# Mutations in a minibinder designed against a histidine kinase/HSP90-like ATPase domain

The target is a histidine kinase/HSP90-like ATPase domain-containing protein from Methylocystis echinoides: MTIAGPDPSGGEWRRTFDGEREGIRLSLAWIEEIAQGLDLAEDQFYALRLCAEELITNSVLHNAGRARNGDRLHLRLTLAAQADRVALTVEDNGAYFDIVSAPAKTADQPLDQLQPGGLGVGLVKRFASRLDYAQTEFGNKVVAAFYRPP

The starting design is a 65-residue helical minibinder: MGPMLRLLVEIAREYYEERGLPVDDPLASPSADPVQRRVDILRALDRFPDFRDYVLERLARRRRR

Backbone model:
């Protein structure tokens, strides 16, 4: 799949996917192809891929593929690259849920006491440099940023 | 289970093996409940300060192979 983008050294790429299992695969492939064309540090590249997988899977599986109005779930993804950082924005039109403010779950908690998606957010918080949440007109917006190491 | 989480589990097994840690730890199990595997990785991250950097370096090394 050829992905059109502004500039391999930097820029901004945005695309919407259906929020279902095939959309997970397509969106991750889209992110990987763009990221491979960028001048990312190895740590940035792999942290981005791991966090993308967790955030996108969490959105689709947490919402069971449904928007908050009962229609189909949609993912709107933005990848933004600059010299010192890359940021992935994952937006969904699901039920509002601030995954960033939720307490980080530890491995010691009983599984039946965990909130849905809390384990995946825990991984994201360990690998992303920043993680931010906002409610928007579209729905949930999560931004994960990955700084270039010194 | 997604491909990155699967790789993390494989790398965690390598980490334990290199350090002589017990192989009958849940990470040694071939059965892969994604919830349990996230628990296993988070536990390793909590217990071992160098594990995060080890994971990232090993992912980079695997790409070159």
């Amino acid at each position: 799949m050829t992905i059109a983008g502004p500039d391999p050294s930097g820029g901004e790429w945005r695309r919407t996917f259906d929020g279902e299992r095939e959309g997970i695969r397509l969106s991750l492939a889209w992110i990987e192809e763009i990221a491979q064309g960028l001048d990312l540090a190895e740590d940035q590249f792999y942290a981005l891929r791991l966090c993308a997988e967790e955030l996108i899977t969490n959105s689709v599986l947490h919402n069971a593929g449904r928007a908050r109005n009962g229609d189909r779930l949609h993912l709107r993804l933005t990848l933004a690259a600059q010299a010192d950082r890359v940021a992935l924005t994952v937006e969904d039109n699901g039920a509002y849920f601030d995954i960033v403010s939720a307490p980080a779950k530890t491995a010691d908690q009983p599984l039946d006491q965990l909130q849905p998606g809390g384990l995946g957010v825990g991984l994201v918080k360990r690998f992303a440099s920043r993680l931010d949440y906002a409610q928007t007109e579209f729905g949930n917006k999560v931004v994960a940023a990955f700084y270039r190491p010194p | 289970m997604g491909p990155m989480l699967r790789l993390l589990v494989e790398i965690a097994r390598e980490y334990y093996e290199e350090r002589g840690l017990p192989v009958d730890d849940p990470l040694a199990s071939p059965s892969a409940d994604p919830v349990q595997r996230r628990v296993d990785i988070l536990r390793a991250l909590d217990r071992f300060p160098d594990f995060r950097d080890y994971v990232l370096e090993r992912l980079a090394r695997r790409r070159r192979r």

The site spans a largely polar helical stretch of the target, from Glu42 to Glu54, and a more hydrophobic region containing Leu111, Leu119, Leu123 and Phe127, alongside Arg126. The structures and binding effects described here, however plausible, are computed predictions and have not been measured.

All mutations are in the binder. Each mutant is built on and compared with the best design so far, initially the starting design.

## 1. Arg38 and Arg43

Phenylalanine in place of Arg38, with lysine in place of Arg43, greatly decreases predicted affinity. Arg38, in the second helix, lies against target Leu119 and Leu123 and forms a salt bridge with Glu54. Phenylalanine keeps the nonpolar contacts but cannot pair with the acid, a likely cost. Lys43 reaches target Ala107, where arginine had no steady contact.

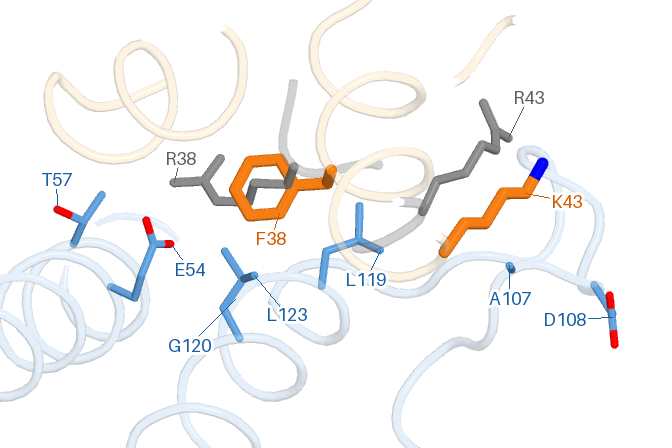
Phe38 and Lys43 with target Glu54, Ala107, Leu119 and Leu123; close-ups show old side chains in gray, new ones in orange and target residues in blue. Each close-up shows one of several predicted models, with close polar atoms joined by dashes; some don't hold up in repeat predictions, and the text doesn't count them.

## 2. Pro3 and Arg43

With asparagine in place of Pro3 and glutamine in place of Arg43, predicted affinity holds. Residue 3 only grazes target Glu53 in either form, and neither residue at 43 engages the target steadily. The backbone hydrogen bond to Glu53 from binder Leu5 gives way to one from Gly2. The mutant is not retained.

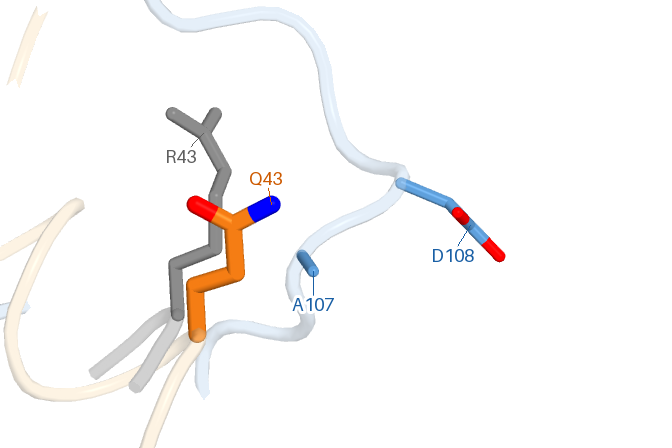
Glutamine in place of Arg43, with target Ala107 and Asp108.

## 3. Arg38 and Leu56

Serine in place of Arg38 is modeled with alanine in place of Leu56, and the pair appears to impair binding severely. Serine loses target Glu54 and Leu123. Leu56, in the third helix, fits among target Asp43, Tyr46, Ala47 and Phe127, whereas alanine merely brushes Asp43. Either truncation could explain the decline.

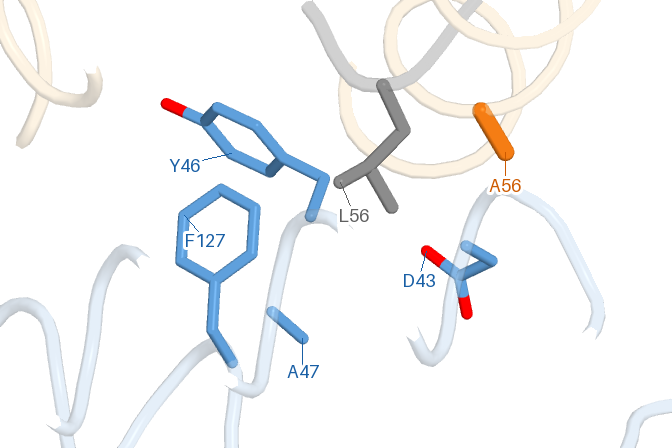
Alanine in place of Leu56, with target Asp43, Tyr46, Ala47 and Phe127.

## 4. Gly2 and Leu45

For alanine in place of Gly2 and methionine in place of Leu45, computed binding strength is far lower than for the best design so far. Ala2 rests against target Glu53. In the second helix, Met45 keeps leucine's packing on target Arg126 and Phe127 but lacks its hydrogen bond to Arg126, made through the backbone. These modest differences do not readily explain so large an effect.

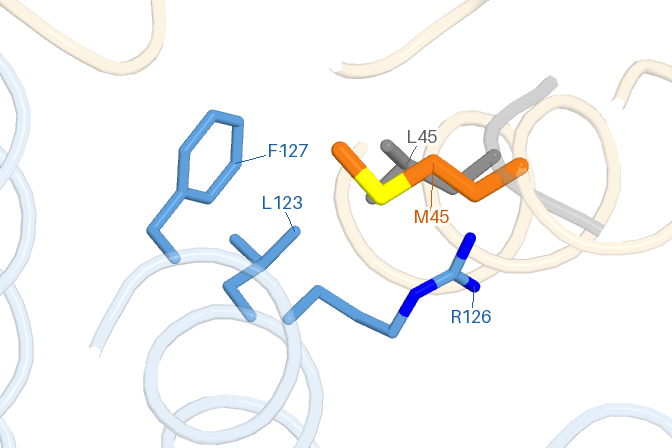
Methionine in place of Leu45, with target Leu123, Arg126 and Phe127.

## 5. Val39 and Leu42

The next mutant has alanine in place of Val39 and isoleucine in place of Leu42. It is predicted to bind better. Both positions are in the second helix. Isoleucine keeps the contacts with target Leu119, Gly122 and Leu123 and adds Arg126, while alanine largely withdraws from Leu119. The pair may fit this hydrophobic surface more closely, though neither mutation can be credited alone. Both are carried forward.

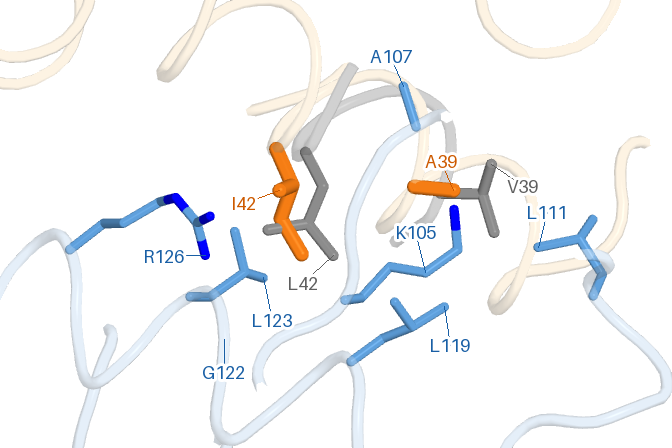
Ala39 and Ile42 with target Leu119, Gly122, Leu123 and Arg126.

## 6. Val35 and Ile42

Proline in place of Val35, with leucine in place of Ile42, leaves predicted affinity essentially unaltered. Valine sits against target Leu119, while proline only skims Leu111 and Leu119. The restored leucine gives up target Arg126, which suggests that this extra contact is not decisive. Val35 and Ile42 stay.

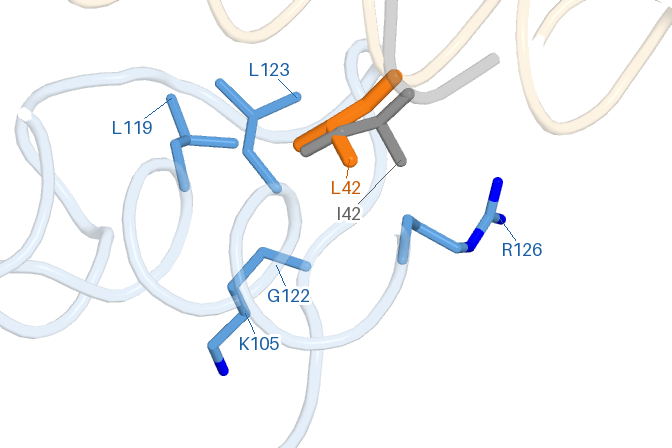
Leucine in place of Ile42, with target Leu119, Gly122, Leu123 and Arg126.

## 7. Arg52 and Leu59

When asparagine is put in place of Arg52 and serine in place of Leu59, predicted affinity falls sharply. From the third helix, Arg52 hydrogen bonds to the backbone of target Arg126 and Phe127 and lies against Phe127. Asparagine scarcely reaches either and is probably too short. Ser59 still meets target Tyr46, but offers the ring less nonpolar surface than leucine.

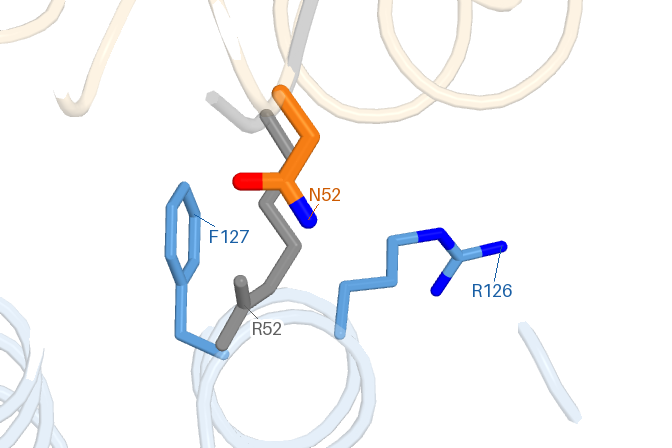
Asparagine in place of Arg52, with target Arg126 and Phe127.

## 8. Arg38 and Ala60

Modeling tyrosine in place of Arg38 and isoleucine in place of Ala60 indicates impaired binding. Tyrosine keeps target Leu119 and Leu123 and hydrogen bonds to Glu54, but a neutral group may be a poor substitute for the salt bridge. Ile60, like alanine, contacts target Glu42 and Tyr46. Elsewhere, the backbone hydrogen bonds to target Glu53 and the salt bridge to Glu42 disappear.

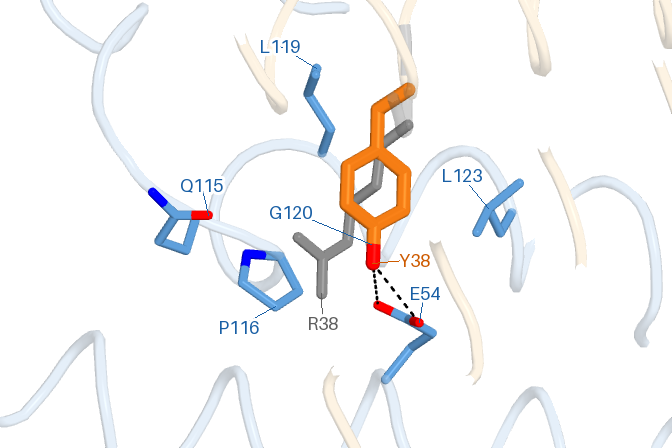
Tyrosine in place of Arg38, with target Glu54, Leu119 and Leu123.

## 9. Leu45 and Arg63

With glutamate in place of Leu45 and glutamine in place of Arg63, computed binding is much weaker than for the best design so far. Glu45 gains a salt bridge to target Arg126 but leaves Phe127, and the charge pair may not repay the lost hydrophobic contact. Late in the third helix, Gln63 replaces a like-charge approach to target Arg49 with a hydrogen bond, but loses the salt bridge to target Glu32 and the packing on Phe45.

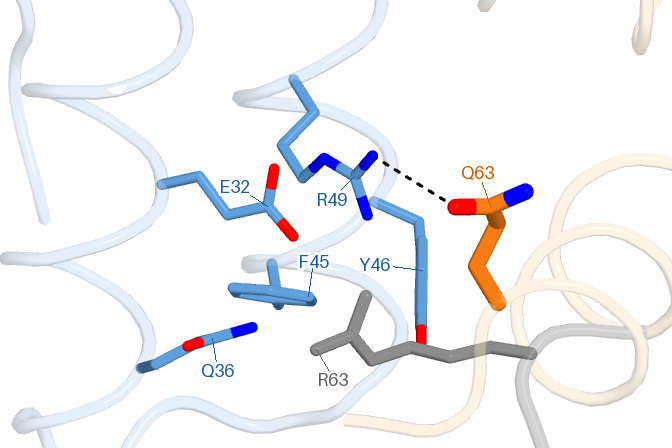
Glutamine in place of Arg63, with target Glu32, Phe45, Tyr46 and Arg49.

## 10. Leu45 and Leu56

Here isoleucine is in place of Leu45 and valine in place of Leu56. Predicted binding suffers. Ile45 preserves the contacts with target Arg126 and Phe127. Val56 touches the acidic target residues Glu42 and Asp43 but loses Tyr46, Ala47 and Phe127. As with alanine, a shorter side chain seems unable to span this aromatic patch.

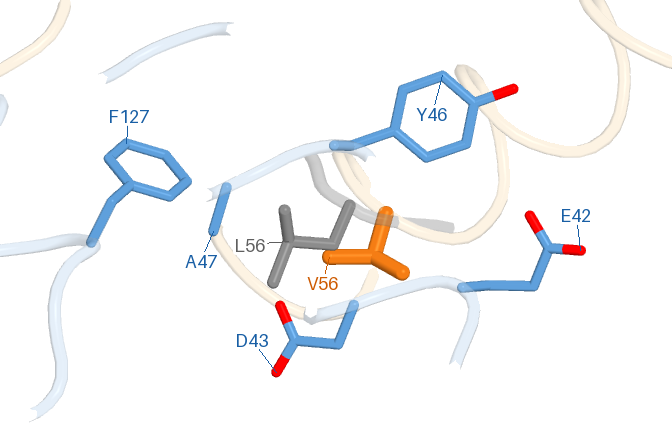
Valine in place of Leu56, with target Glu42, Asp43, Tyr46, Ala47 and Phe127.

## 11. Gly2 and Arg64

Aspartate in place of Gly2, with glutamine in place of Arg64, decreases predicted affinity. Asp2 brings negative charge close to target Glu53 and Glu54, and the backbone hydrogen bonds from binder Met4 and Leu5 to Glu53 are lost, possibly through repulsion. In the binder's C-terminal tail, Gln64 gives up the salt bridge to target Glu42.

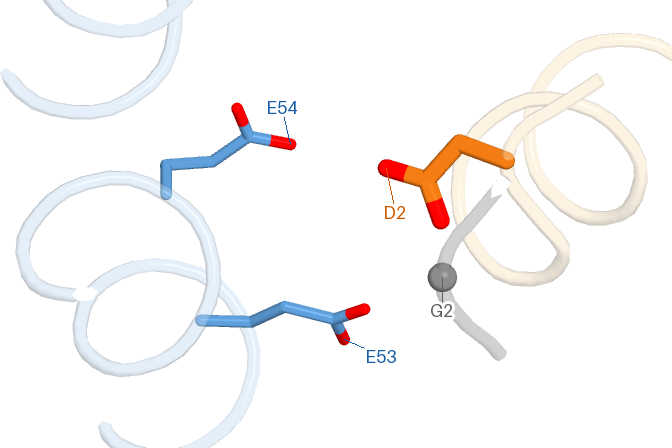
Aspartate in place of Gly2, with target Glu53 and Glu54.

## 12. Arg38 and Arg52

With threonine in place of Arg38 and alanine in place of Arg52, predicted affinity drops steeply. The mutant cannot be placed reliably on the target, so its contacts are unknown. Neither short side chain is likely to reproduce the arginines' polar links to target Glu54 and to the backbone of Arg126 and Phe127.

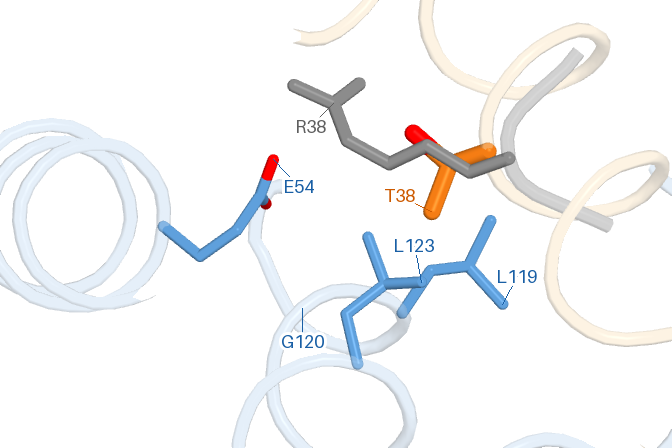
Threonine in place of Arg38, with target Glu54, Leu119 and Leu123.

## 13. Gln36 and Asp46

Methionine in place of Gln36 and valine in place of Asp46 are modeled together and appear to impair binding greatly. No dependable bound arrangement emerges. Beforehand, Gln36 rests on target Leu111 and Asp46 forms a salt bridge with target Arg126. Valine cannot supply that opposite charge, a plausible but unisolated cause.

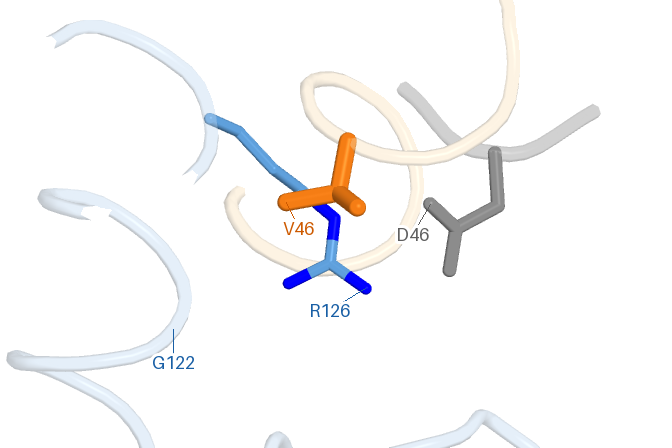
Valine in place of Asp46, superimposed on the earlier design's pose, with target Gly122 and Arg126.

## 14. Gly2 and Arg64

For aspartate in place of Gly2 and glutamate in place of Arg64, predicted binding is weaker than for the best design so far. Asp2 again approaches target Glu53 and Glu54, and the same backbone hydrogen bonds vanish. Glu64 finds no steady partner, although binder Arg63 takes over the salt bridge to target Glu42. That the decline persists despite this replacement hints at a cost from Asp2.

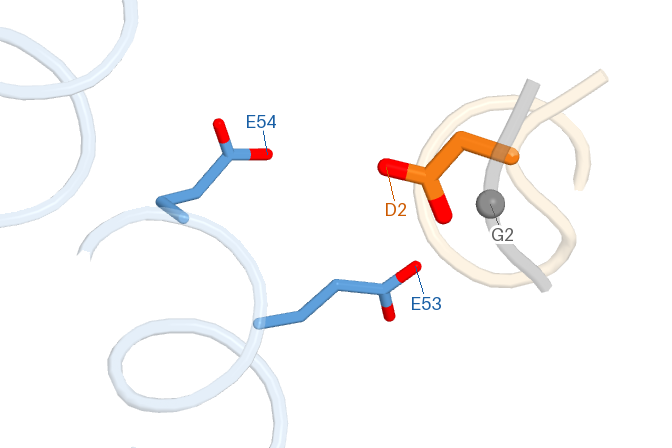
Aspartate in place of Gly2 in this mutant, with target Glu53 and Glu54.

## 15. Met4 and Arg38

This mutant carries glutamine in place of Met4 and threonine in place of Arg38. Predicted binding is far poorer. In the first helix, Gln4 keeps methionine's contacts with target Arg49, Leu50 and Glu53 and adds packing and a hydrogen bond at Tyr46. Thr38 retains target Leu119 and Leu123 but not Glu54. That missing salt bridge is a likely cause, since none of the replacements for Arg38 can form it.

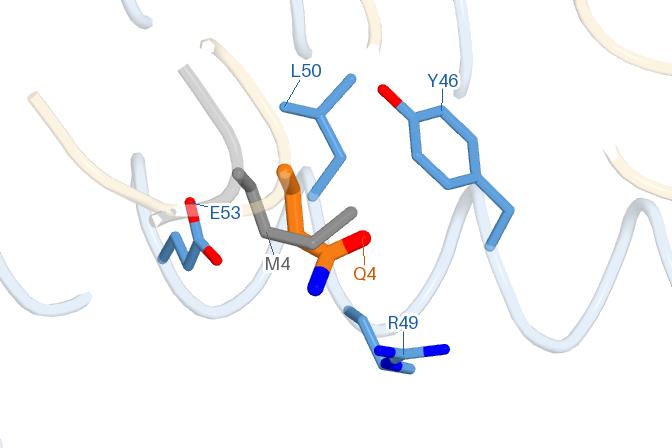
Glutamine in place of Met4, with target Tyr46, Arg49, Leu50 and Glu53.

## 16. Leu45 and Arg64

Arginine in place of Leu45, with alanine in place of Arg64, greatly reduces predicted affinity. The modeled complex is too uncertain to assign contacts. Arg45 would put positive charge beside target Arg126, where leucine offered a nonpolar surface, and Ala64 could not pair with target Glu42.

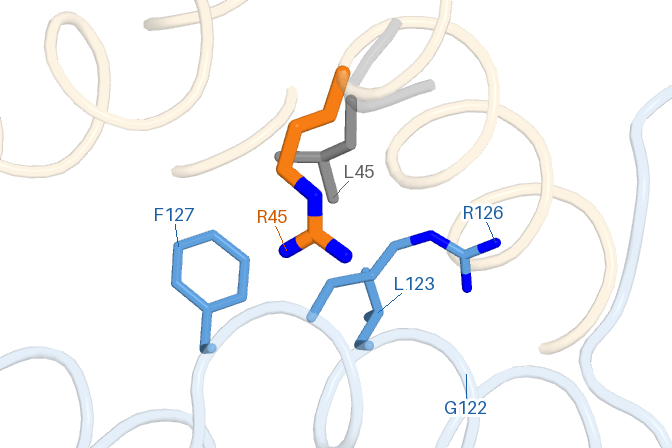
Arginine in place of Leu45, superimposed on the earlier design's pose, with target Leu123, Arg126 and Phe127.

## 17. Leu45 and Leu59

When phenylalanine is put in place of Leu45 and proline in place of Leu59, predicted affinity falls a long way. Phe45 still meets target Arg126 and Phe127, but binder Arg38, Ile42 and Arg52 lose packing on target Leu123, Leu119 and Phe127, respectively. Pro59 contacts target Glu42 instead of Tyr46. The bulky ring may displace its neighbors, and proline may distort the third helix.

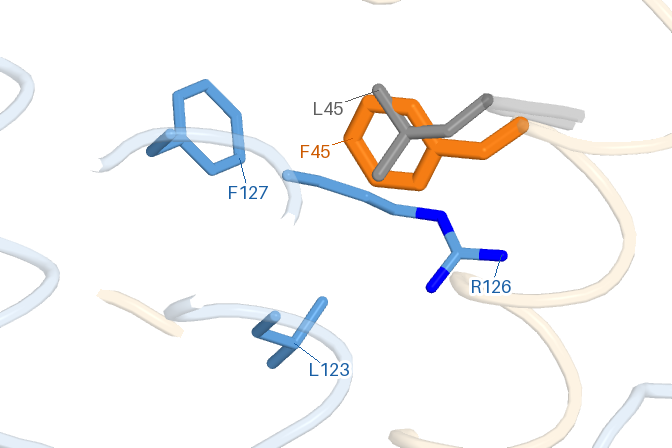
Phenylalanine in place of Leu45, with target Leu123, Arg126 and Phe127.

## 18. Leu45 and Arg52

Modeling tyrosine in place of Leu45 and phenylalanine in place of Arg52 indicates severely impaired binding. No trustworthy binding geometry results. Both original residues lie against target Phe127, where two added rings may be crowded, and phenylalanine cannot donate arginine's hydrogen bonds to the target backbone.

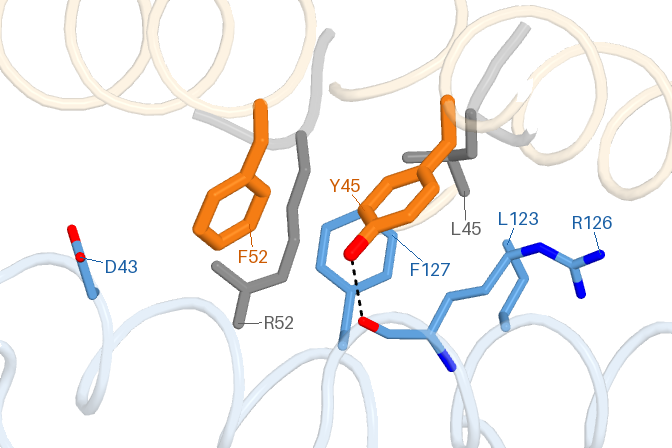
Tyr45 and Phe52 with target Asp43, Leu123, Arg126 and Phe127.

## 19. Arg37 and Asp40

With valine in place of Arg37 and alanine in place of Asp40, predicted binding is stronger than for the best design so far. Neither position contacts the target steadily, before or after, so direct contacts do not explain the gain. An effect on the second helix itself is possible, since alanine favors helices more than aspartate does. Both mutations are carried forward.

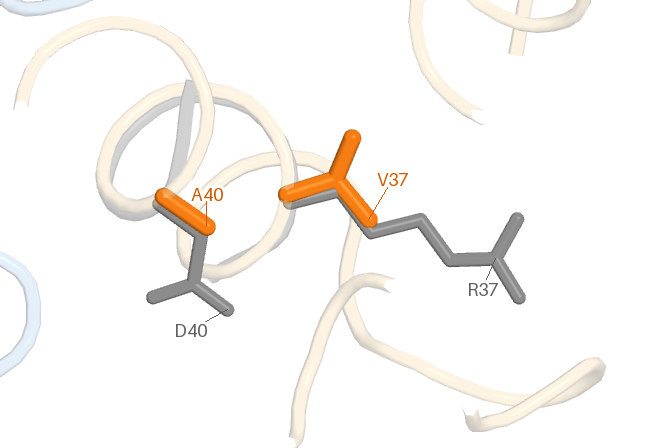
Val37 and Ala40, with no target residue close enough to be drawn.

## Final design

The best design overall is mutant 19, which combines Val37, Ala39, Ala40 and Ile42. It is predicted to bind far better than the starting design, and its interface is modeled with confidence.

Final sequence: MGPMLRLLVEIAREYYEERGLPVDDPLASPSADPVQVRAAIIRALDRFPDFRDYVLERLARRRRR

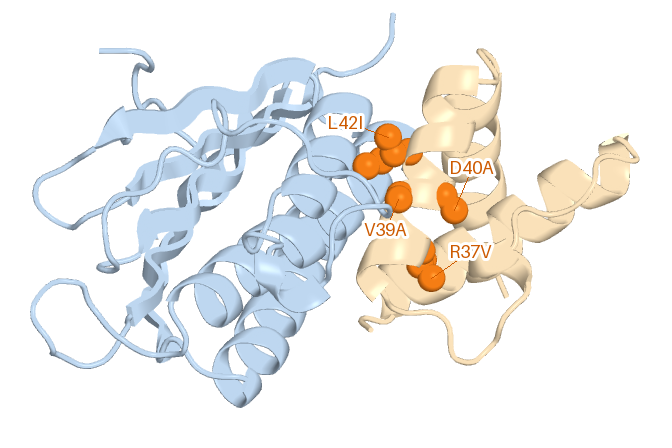
The final complex, with the target in pale blue, the binder in pale orange and side chains that differ from the start as orange spheres.

## What the predictions favor

Because the mutations come in pairs, preferences at single positions remain inferences. The predictions favor medium-sized aliphatic side chains on the target's hydrophobic surface: isoleucine or leucine at binder position 42 against Leu119 and Leu123, leucine at 45 against Arg126 and Phe127, and leucines at 56 and 59 against Tyr46. Every mutant replacing Leu45 fares worse, even those with similar side chains.

Around this core, they favor binder Arg38 paired with target Glu54, Asp46 paired with Arg126, and Arg52 reaching the backbone of Arg126 and Phe127. At the edges, the best design keeps backbone hydrogen bonds from Met4 and Leu5 to target Glu53, and a salt bridge from Arg64 to target Glu42. Binder positions 3 and 43 appear more tolerant, and the small nonpolar residues at 37, 39 and 40 accompany the predicted gains.

The changes to avoid, on these predictions, are neutral residues at binder positions 38 and 52, charged or aromatic residues at 45, shorter side chains at 56, serine or proline at 59, and an acidic residue near target Glu53 and Glu54.